# Side-chain swaps in a minibinder against NsrR

The target is the HTH-type transcriptional regulator NsrR from Exiguobacterium.

Target sequence: MRINVSTDYAIRTLLFAGTHPSRLVTVKEVSEAQRISENHLMKIVWILSKLDLLRTIRGRGGGFKLAKPATQIKVSEVVLQFEKMTHSTDAERSYIGGYAIPYVMDKAYSLFIDSLHSTTLNDLLIIESQKNNKNDVYEKSRSRT

Starting binder sequence: PTEFERDMQAVAKNLPEDEWPTAFEKFLLKYPDEMHDLGMQYDPGADPDDLDDMADLAEEFFMEILAELRAQQ

The two are predicted to dock like this:
Amino acid sequence: MRINVSTDYAIRTLLFAGTHPSRLVTVKEVSEAQRISENHLMKIVWILSKLDLLRTIRGRGGGFKLAKPATQIKVSEVVLQFEKMTHSTDAERSYIGGYAIPYVMDKAYSLFIDSLHSTTLNDLLIIESQKNNKNDVYEKSRSRT
Amino acid sequence: PTEFERDMQAVAKNLPEDEWPTAFEKFLLKYPDEMHDLGMQYDPGADPDDLDDMADLAEEFFMEILAELRAQQ
Repeated sequence: MRINVSTDYAIRTLLFAGTHPSRLVTVKEVSEAQRISENHLMKIVWILSKLDLLRTIRGRGGGFKLAKPATQIKVSEVVLQFEKMTHSTDAERSYIGGYAIPYVMDKAYSLFIDSLHSTTLNDLLIIESQKNNKNDVYEKSRSRT
Repeated sequence: PTEFERDMQAVAKNLPEDEWPTAFEKFLLKYPDEMHDLGMQYDPGADPDDLDDMADLAEEFFMEILAELRAQQ
């Protein structure tokens, strides 16, 4: 399974802002660091601002920051916005599988979203820091001998 | 006219069409509520909470408005 490019970019943008909690970050800064086009990133920042996940400040010296603490930002809030499920039409329900396939997929989608309700942006920040620590431990254990 | 309307007119007057996509993205950040309203005006039946769709609808209407303003100049 592969998430949307926009989902990935949205989470990266939130993580980047989360690593700089004491200052604003800019579209140009995130674009250069994460290799996301500025135009695509502007749309993502707009969406995240409308969801109250980022707060934007216009003008010279402006940028954006997290709208609330990383511990209060659920990963499911982002995934629900960008990984929307398509609903069946009445015509589609007339074909064989037209009821059963959406029924099973709706349940699977709900379980997928529910599994993310307990995951916060702060949890992702911790996981990223643990990757660096695991690399350090792994390198130390291999060099012992 | 509003600041939003004046800025729209300035884009139509001063920027070549190949710069209009970049102008759209800047308007999303500068005029976030007005750009959402454009999406809803372009398709009143669209879901206002589908923000990807709202951005796409707003872009289509933004380009149409600029073309109309350019033609009046």

Every structure here, like every gain, loss or tie, is computed rather than measured.

## K30→N, D49→E and A55→R

What happens when the starting binder, our first parent sequence, takes these three swaps together?

The design ranks worse and has no reliable placement on the target. In the parent, K30 makes a backbone hydrogen bond with target R58, D49 only grazes target Q81 and K84, and A55 rests against target K43 and W46. A long, positive arginine may crowd that last spot and repel the lysine, though any of the swaps could contribute.

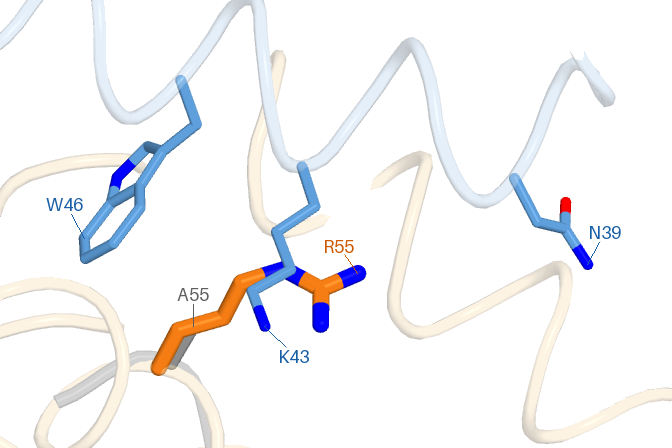
A55→R is overlaid on the parent's pose, with the old side chain gray, the new one orange, and target N39, K43 and W46 blue. Dashes in these pictures mark polar contacts in a single prediction; the text counts only contacts that most of the models share.

## P32→G, H36→Y and A55→N

How do two swaps in helix 3 combine with an asparagine in helix 4?

The predicted effect is strongly negative, and the binding arrangement becomes uncertain. All three original residues meet target W46: P32 through a backbone hydrogen bond, H36 and A55 through packing. Glycine may loosen the helix, or asparagine may fit poorly in alanine's space, but their effects cannot be separated.

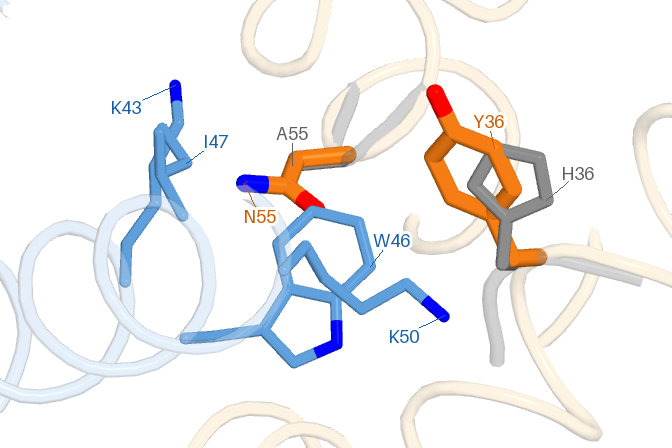
H36→Y and A55→N are laid onto the parent's pose near target K43, W46, I47 and K50.

## L28→I

Does it matter whether leucine or isoleucine occupies this position in helix 2?

It does: L28→I ranks worse. Leucine lies against target K43 and W46, whereas the isoleucine design finds no dependable fit. The two residues are equally large and both hydrophobic, so shape is the likely difference, with isoleucine branching closer to the backbone.

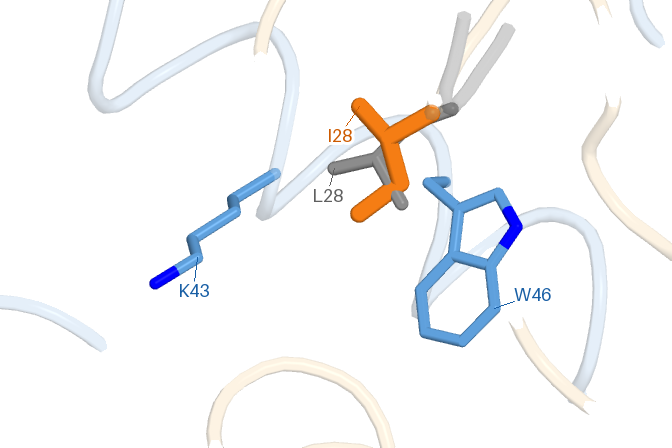
L28→I appears beside target K43 and W46.

## D52→V

What follows from trading a negative charge in helix 4 for a small hydrophobic group?

The predicted effect of D52→V is positive, and this design becomes the parent sequence. Aspartate forms a salt bridge with target K43, while valine packs against target F82, plausibly covering nonpolar surface. Target K43 also loses its bridge to binder D56 but pairs with binder E25 and E59 instead, so its charge still has partners.

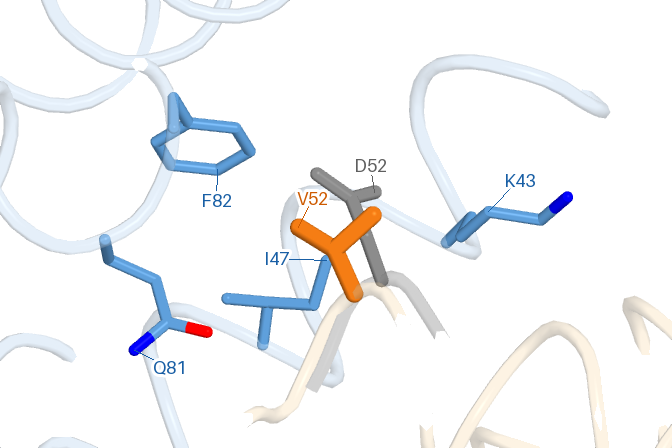
D52→V is shown with target K43, I47, Q81 and F82.

## P21→E

How does the design respond when a proline in helix 2 becomes glutamate?

P21→E ranks about the same and is not kept. Neither residue holds a steady contact with the target. Elsewhere, target K43 exchanges a salt bridge with binder E25 for one with binder D56, apparently an even trade.

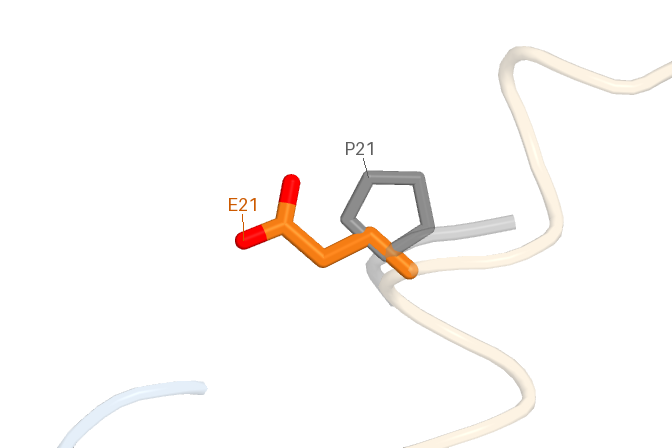
P21→E has no target residue close enough to be drawn.

## K26→V

What does a valine do in place of lysine in helix 2?

K26→V has a large negative predicted effect. The lysine leans on target M42, and with valine the complex cannot be modelled with confidence. Lysine carries its charge at the end of a long hydrocarbon stem, which may reach the methionine where a short, branched side chain cannot.

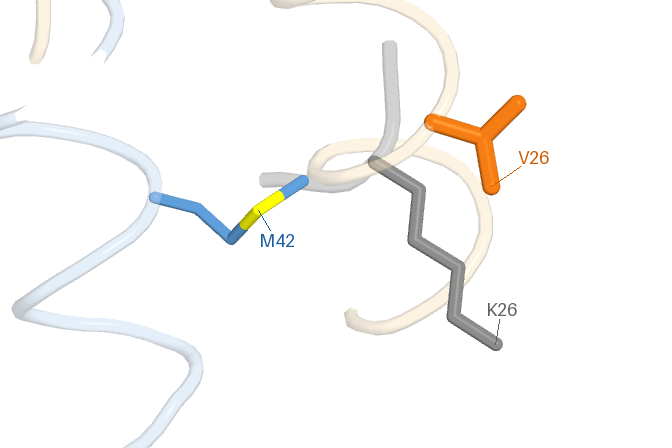
K26→V is drawn next to target M42.

## D50→H, A55→G and E59→R

Suppose two acidic residues and an alanine change at once: how does the design fare?

It ranks far worse, with no clear docking position. The parent uses D50 to touch target K84, A55 to pack against target K43 and W46, and E59 to form a salt bridge with that same K43. Reversing the charge beside a lysine could be costly, as could a flexible glycine within helix 4, but neither is tested alone.

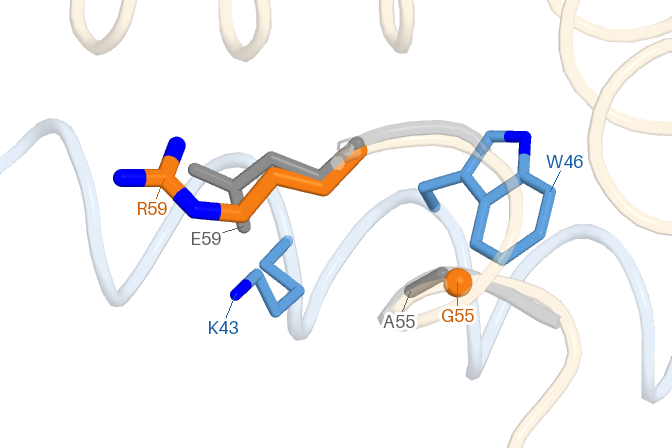
A55→G and E59→R are superimposed on the parent's pose beside target K43 and W46.

## A67→R

Does an arginine toward the end of helix 4 change the ranking?

The predicted effect of A67→R is neutral, and the parent sequence stays. Neither side chain consistently reaches the target, which probably explains why so large a change in size and charge is tolerated.

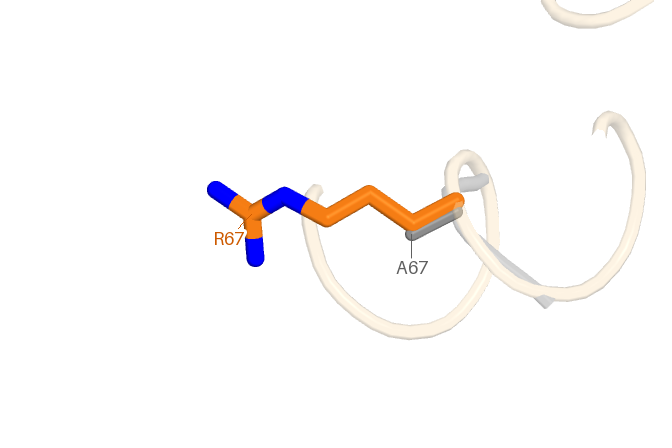
A67→R is shown with no target residue within drawing range.

## H36→N, D50→A and L51→F

What comes of shrinking two side chains while enlarging a third?

This design ranks far worse, and its position on the target is unresolved. In the parent, binder L51 nestles among target I47, K50, L51 and Q81, where a rigid phenyl ring may not fit. The smaller residues could also give up the packing of H36 against target W46 and K50, and of D50 against target K84.

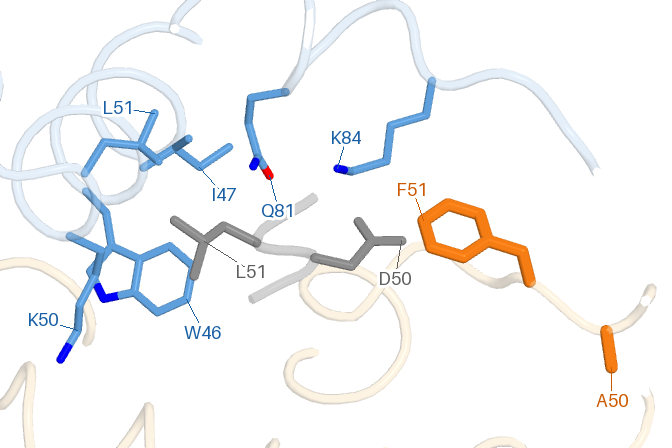
L51→F and D50→A are placed on the parent's pose among target W46, I47, K50, L51, Q81 and K84.

## L29→V, L51→W and V52→I

Are hydrophobic residues interchangeable across these three positions?

Not in this combination, whose predicted effect is strongly negative. The parent's L29 covers target M42, V45 and W46, its L51 sits by target I47, and its V52 meets target F82. The new design yields no trustworthy complex. Valine may be too short at 29 or tryptophan too bulky at 51, and isoleucine's share is unknown.

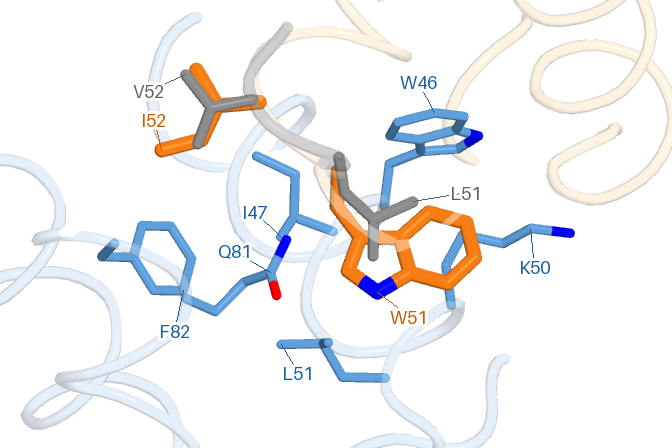
L51→W and V52→I appear with target W46, I47, K50, L51, Q81 and F82.

## L15→Y, E25→F and H36→Y

How does the binder fare with large aromatic rings at these three positions?

It ranks far better and becomes the new parent sequence, retaining V52. F25 packs against target N39, M42 and K43 as glutamate does, but without the salt bridge. Y36 keeps histidine's contacts with target W46 and K50, while loop position 15 makes no lasting contact either way. Binder M54 now reaches target W46, and binder D56 replaces E59 as a partner for target K43.

The rings at 25 and 36 may cover the target's methionine, tryptophan and lysine stems more fully, though no single swap can take the credit. H36→Y also appears in the much poorer design with P32→G and A55→N, a reminder that a group's result is no verdict on each member.

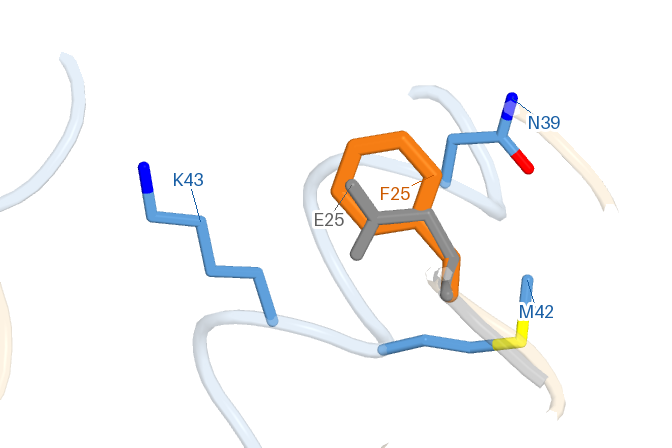
E25→F is shown against target N39, M42 and K43.

## L51→V

What if the binder's L51, in helix 4, is shortened to valine?

L51→V ranks worse. Valine keeps the backbone hydrogen bond to target Q81 and still touches target I47, K50 and L51, but its packing shifts from target Q81 to W46. Binder V52 and A55 also gain contact with target I47. New contacts need not mean a better fit, and leucine's longer reach seems to suit this patch.

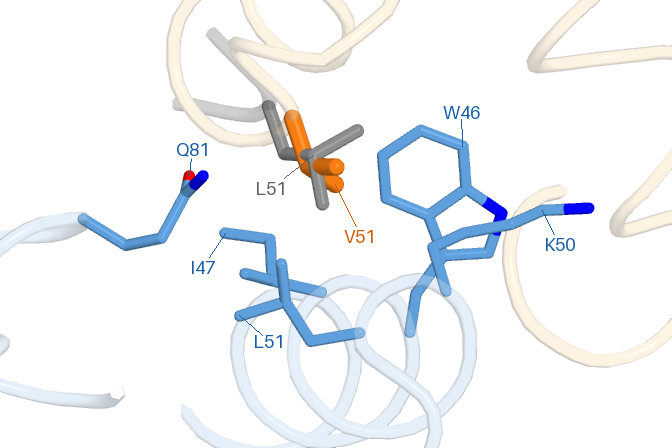
Binder L51→V is drawn among target W46, I47, K50, L51 and Q81.

## Y36→F, L51→P and M54→I

Where does a design land with one hydroxyl removed and two swaps in helix 4?

It ranks far worse, and no convincing bound arrangement emerges. The parent's Y36 and M54 both lie against target W46, and its L51 makes a backbone hydrogen bond to target Q81. Proline is a reasonable suspect, since it constrains the backbone and lacks both an amide hydrogen and leucine's reach, but the other swaps may matter too.

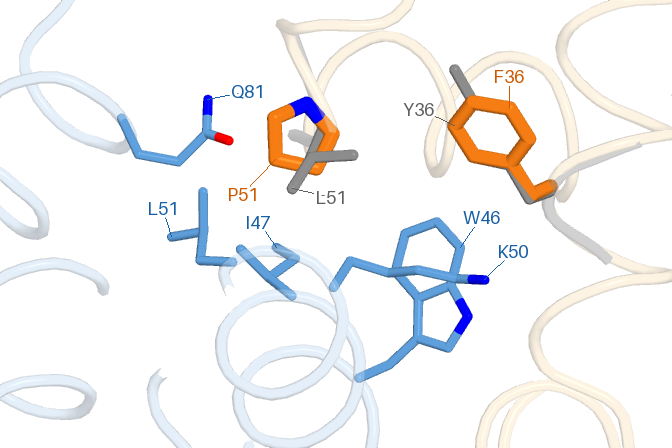
L51→P and Y36→F are overlaid on the parent's pose with target W46, I47, K50, L51 and Q81.

## F25→T

How does a small polar residue compare with the ring in helix 2?

The predicted effect of F25→T is negative. Threonine still touches target N39, M42 and K43 and adds a hydrogen bond to that N39, while binder E59 regains its salt bridge with target K43. These polar gains apparently do not make up for phenylalanine's broad nonpolar surface.

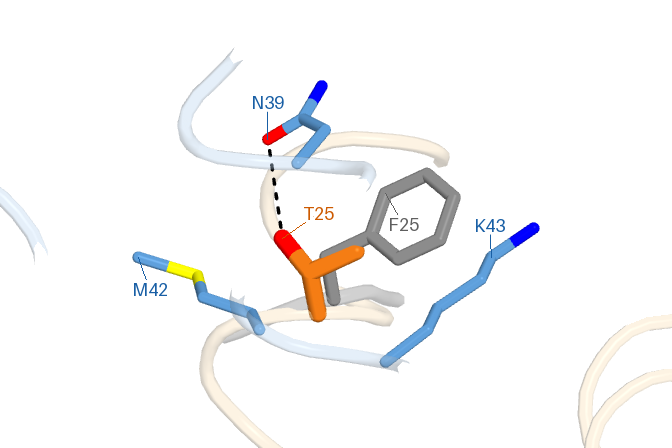
F25→T appears alongside target N39, M42 and K43.

## A55→V

What difference do two extra methyl groups make at position 55?

With A55→V, the design ranks worse. Valine meets target K43 and W46 just as alanine does, yet binder K26 loses contact with target M42. The added bulk may nudge the binder out of its close fit, so that a swap in helix 4 is felt in helix 2.

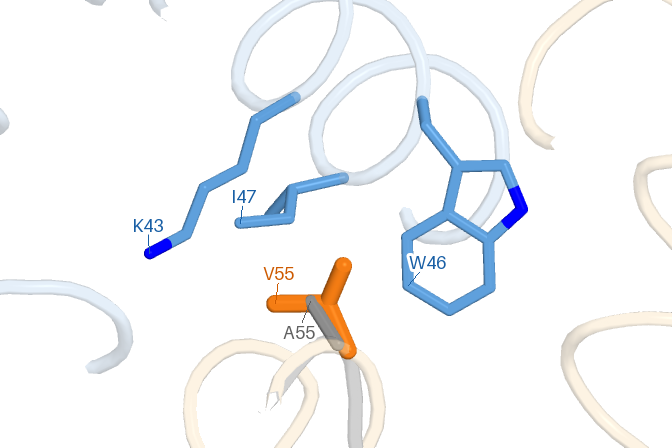
A55→V is shown near target K43, W46 and I47.

## L28→Y, L29→E and D33→E

What results from replacing two neighbouring leucines and lengthening an aspartate?

The predicted effect is large and negative, leaving the binder's placement in doubt. Both parent leucines press against target W46, and D33 forms a salt bridge with target K50. Glutamate preserves the charge at 33, but at 29 it would bring a charge onto a hydrophobic patch, a likely cost that is mixed here with the effect of tyrosine.

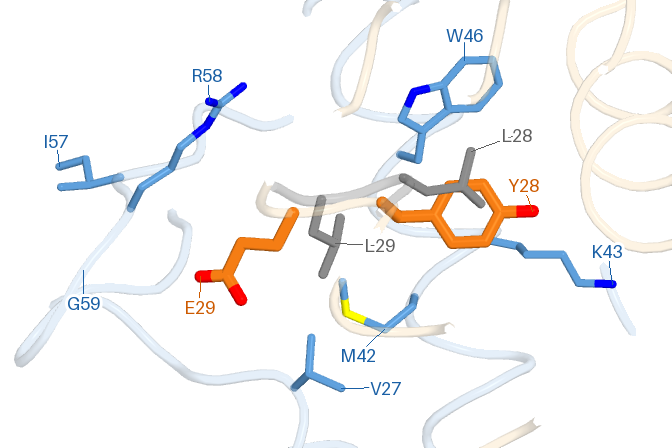
L29→E and L28→Y are drawn with target residues including V27, M42, K43, W46 and R58.

## L28→Y

And what does the tyrosine swap do on its own?

L28→Y also ranks far worse, so it needs no help from the glutamates to cause a large drop. Leucine's fit against target K43 and W46 gives way to an uncertain complex. Together with the isoleucine result, this suggests a site that is selective about both size and shape.

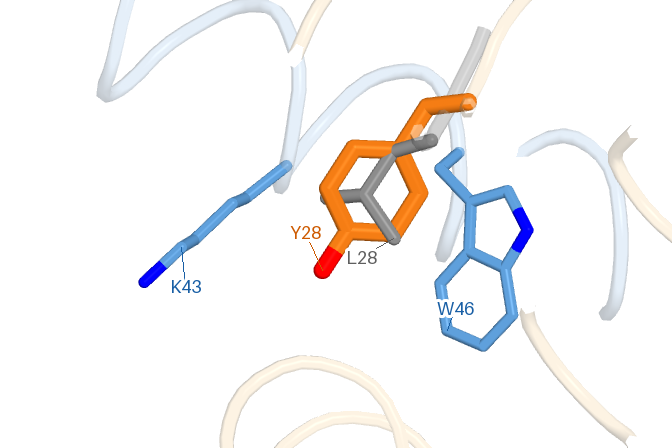
L28→Y is pictured beside target K43 and W46.

## Y36→Q

Can glutamine stand in for the tyrosine of helix 3?

No, the predicted effect of Y36→Q is strongly negative. Tyrosine rests on target W46 and K50, whereas the glutamine design has no well-defined position. Glutamine can form hydrogen bonds, but it lacks the flat aromatic face that probably suits a tryptophan and a lysine stem.

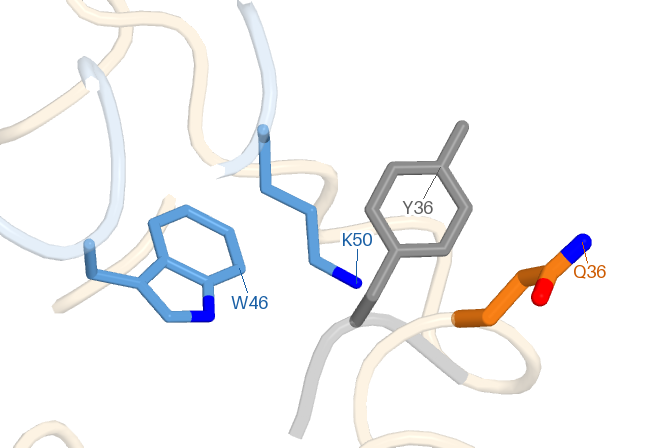
Y36→Q is laid onto the parent's pose next to target W46 and K50.

## T22→H

What changes when histidine replaces a threonine in helix 2?

Very little: T22→H ranks about the same and is not carried forward. Both residues hydrogen-bond to target N39, so either seems able to fill this role.

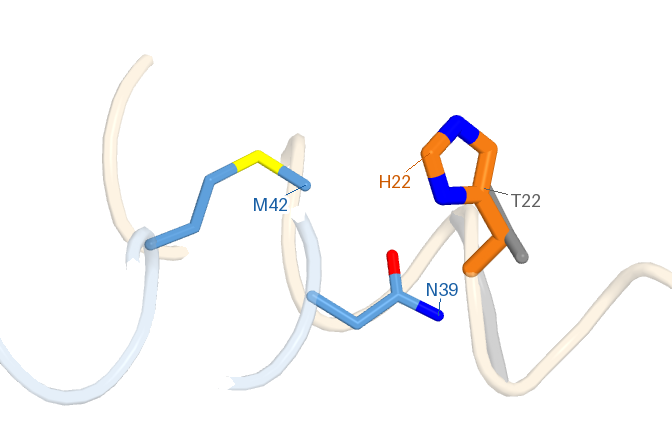
T22→H is shown with target N39 and M42.

## What the predictions favor against NsrR

The best design overall carries L15→Y, E25→F, H36→Y and D52→V, and ranks far better than the start, with a confidently predicted interface.

Its sequence: PTEFERDMQAVAKNYPEDEWPTAFFKFLLKYPDEMYDLGMQYDPGADPDDLVDMADLAEEFFMEILAELRAQQ

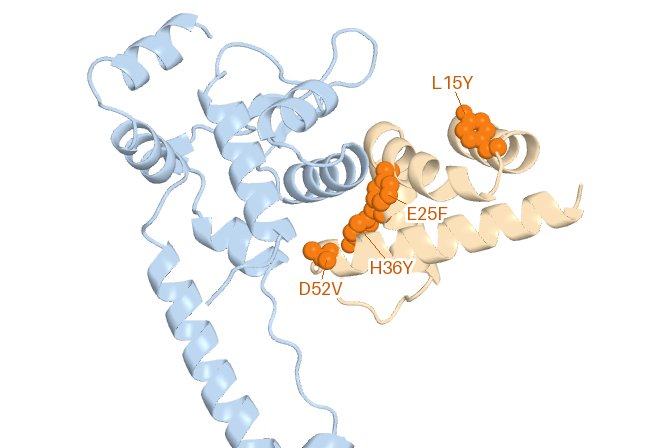
The whole final complex shows the target in pale blue and the binder in pale orange, with side chains that differ from the start as orange spheres.

The predictions favor closely fitted, largely nonpolar packing around target W46, supplied by binder L28, L29, Y36, M54 and a small A55. They prefer aromatic rings at binder positions 25 and 36, leucine at 51 beside target I47, valine at 52 against target F82, and the long K26 against target M42.

Polar contacts complete the modelled interface: acidic D33 and D56 pair with target K50 and K43, and threonine or histidine at 22 hydrogen-bonds to target N39. Binder positions 21 and 67 make no steady contact and tolerate the charged residues tried.

The swaps to avoid, by these predictions, are isoleucine or tyrosine at 28, valine at 26, 51 or 55, and a smaller polar residue in place of the ring at 25 or 36. Proline or large rings at 51, a charge at 29 and arginine near target K43 also look unfavorable, though that evidence comes only from combined swaps.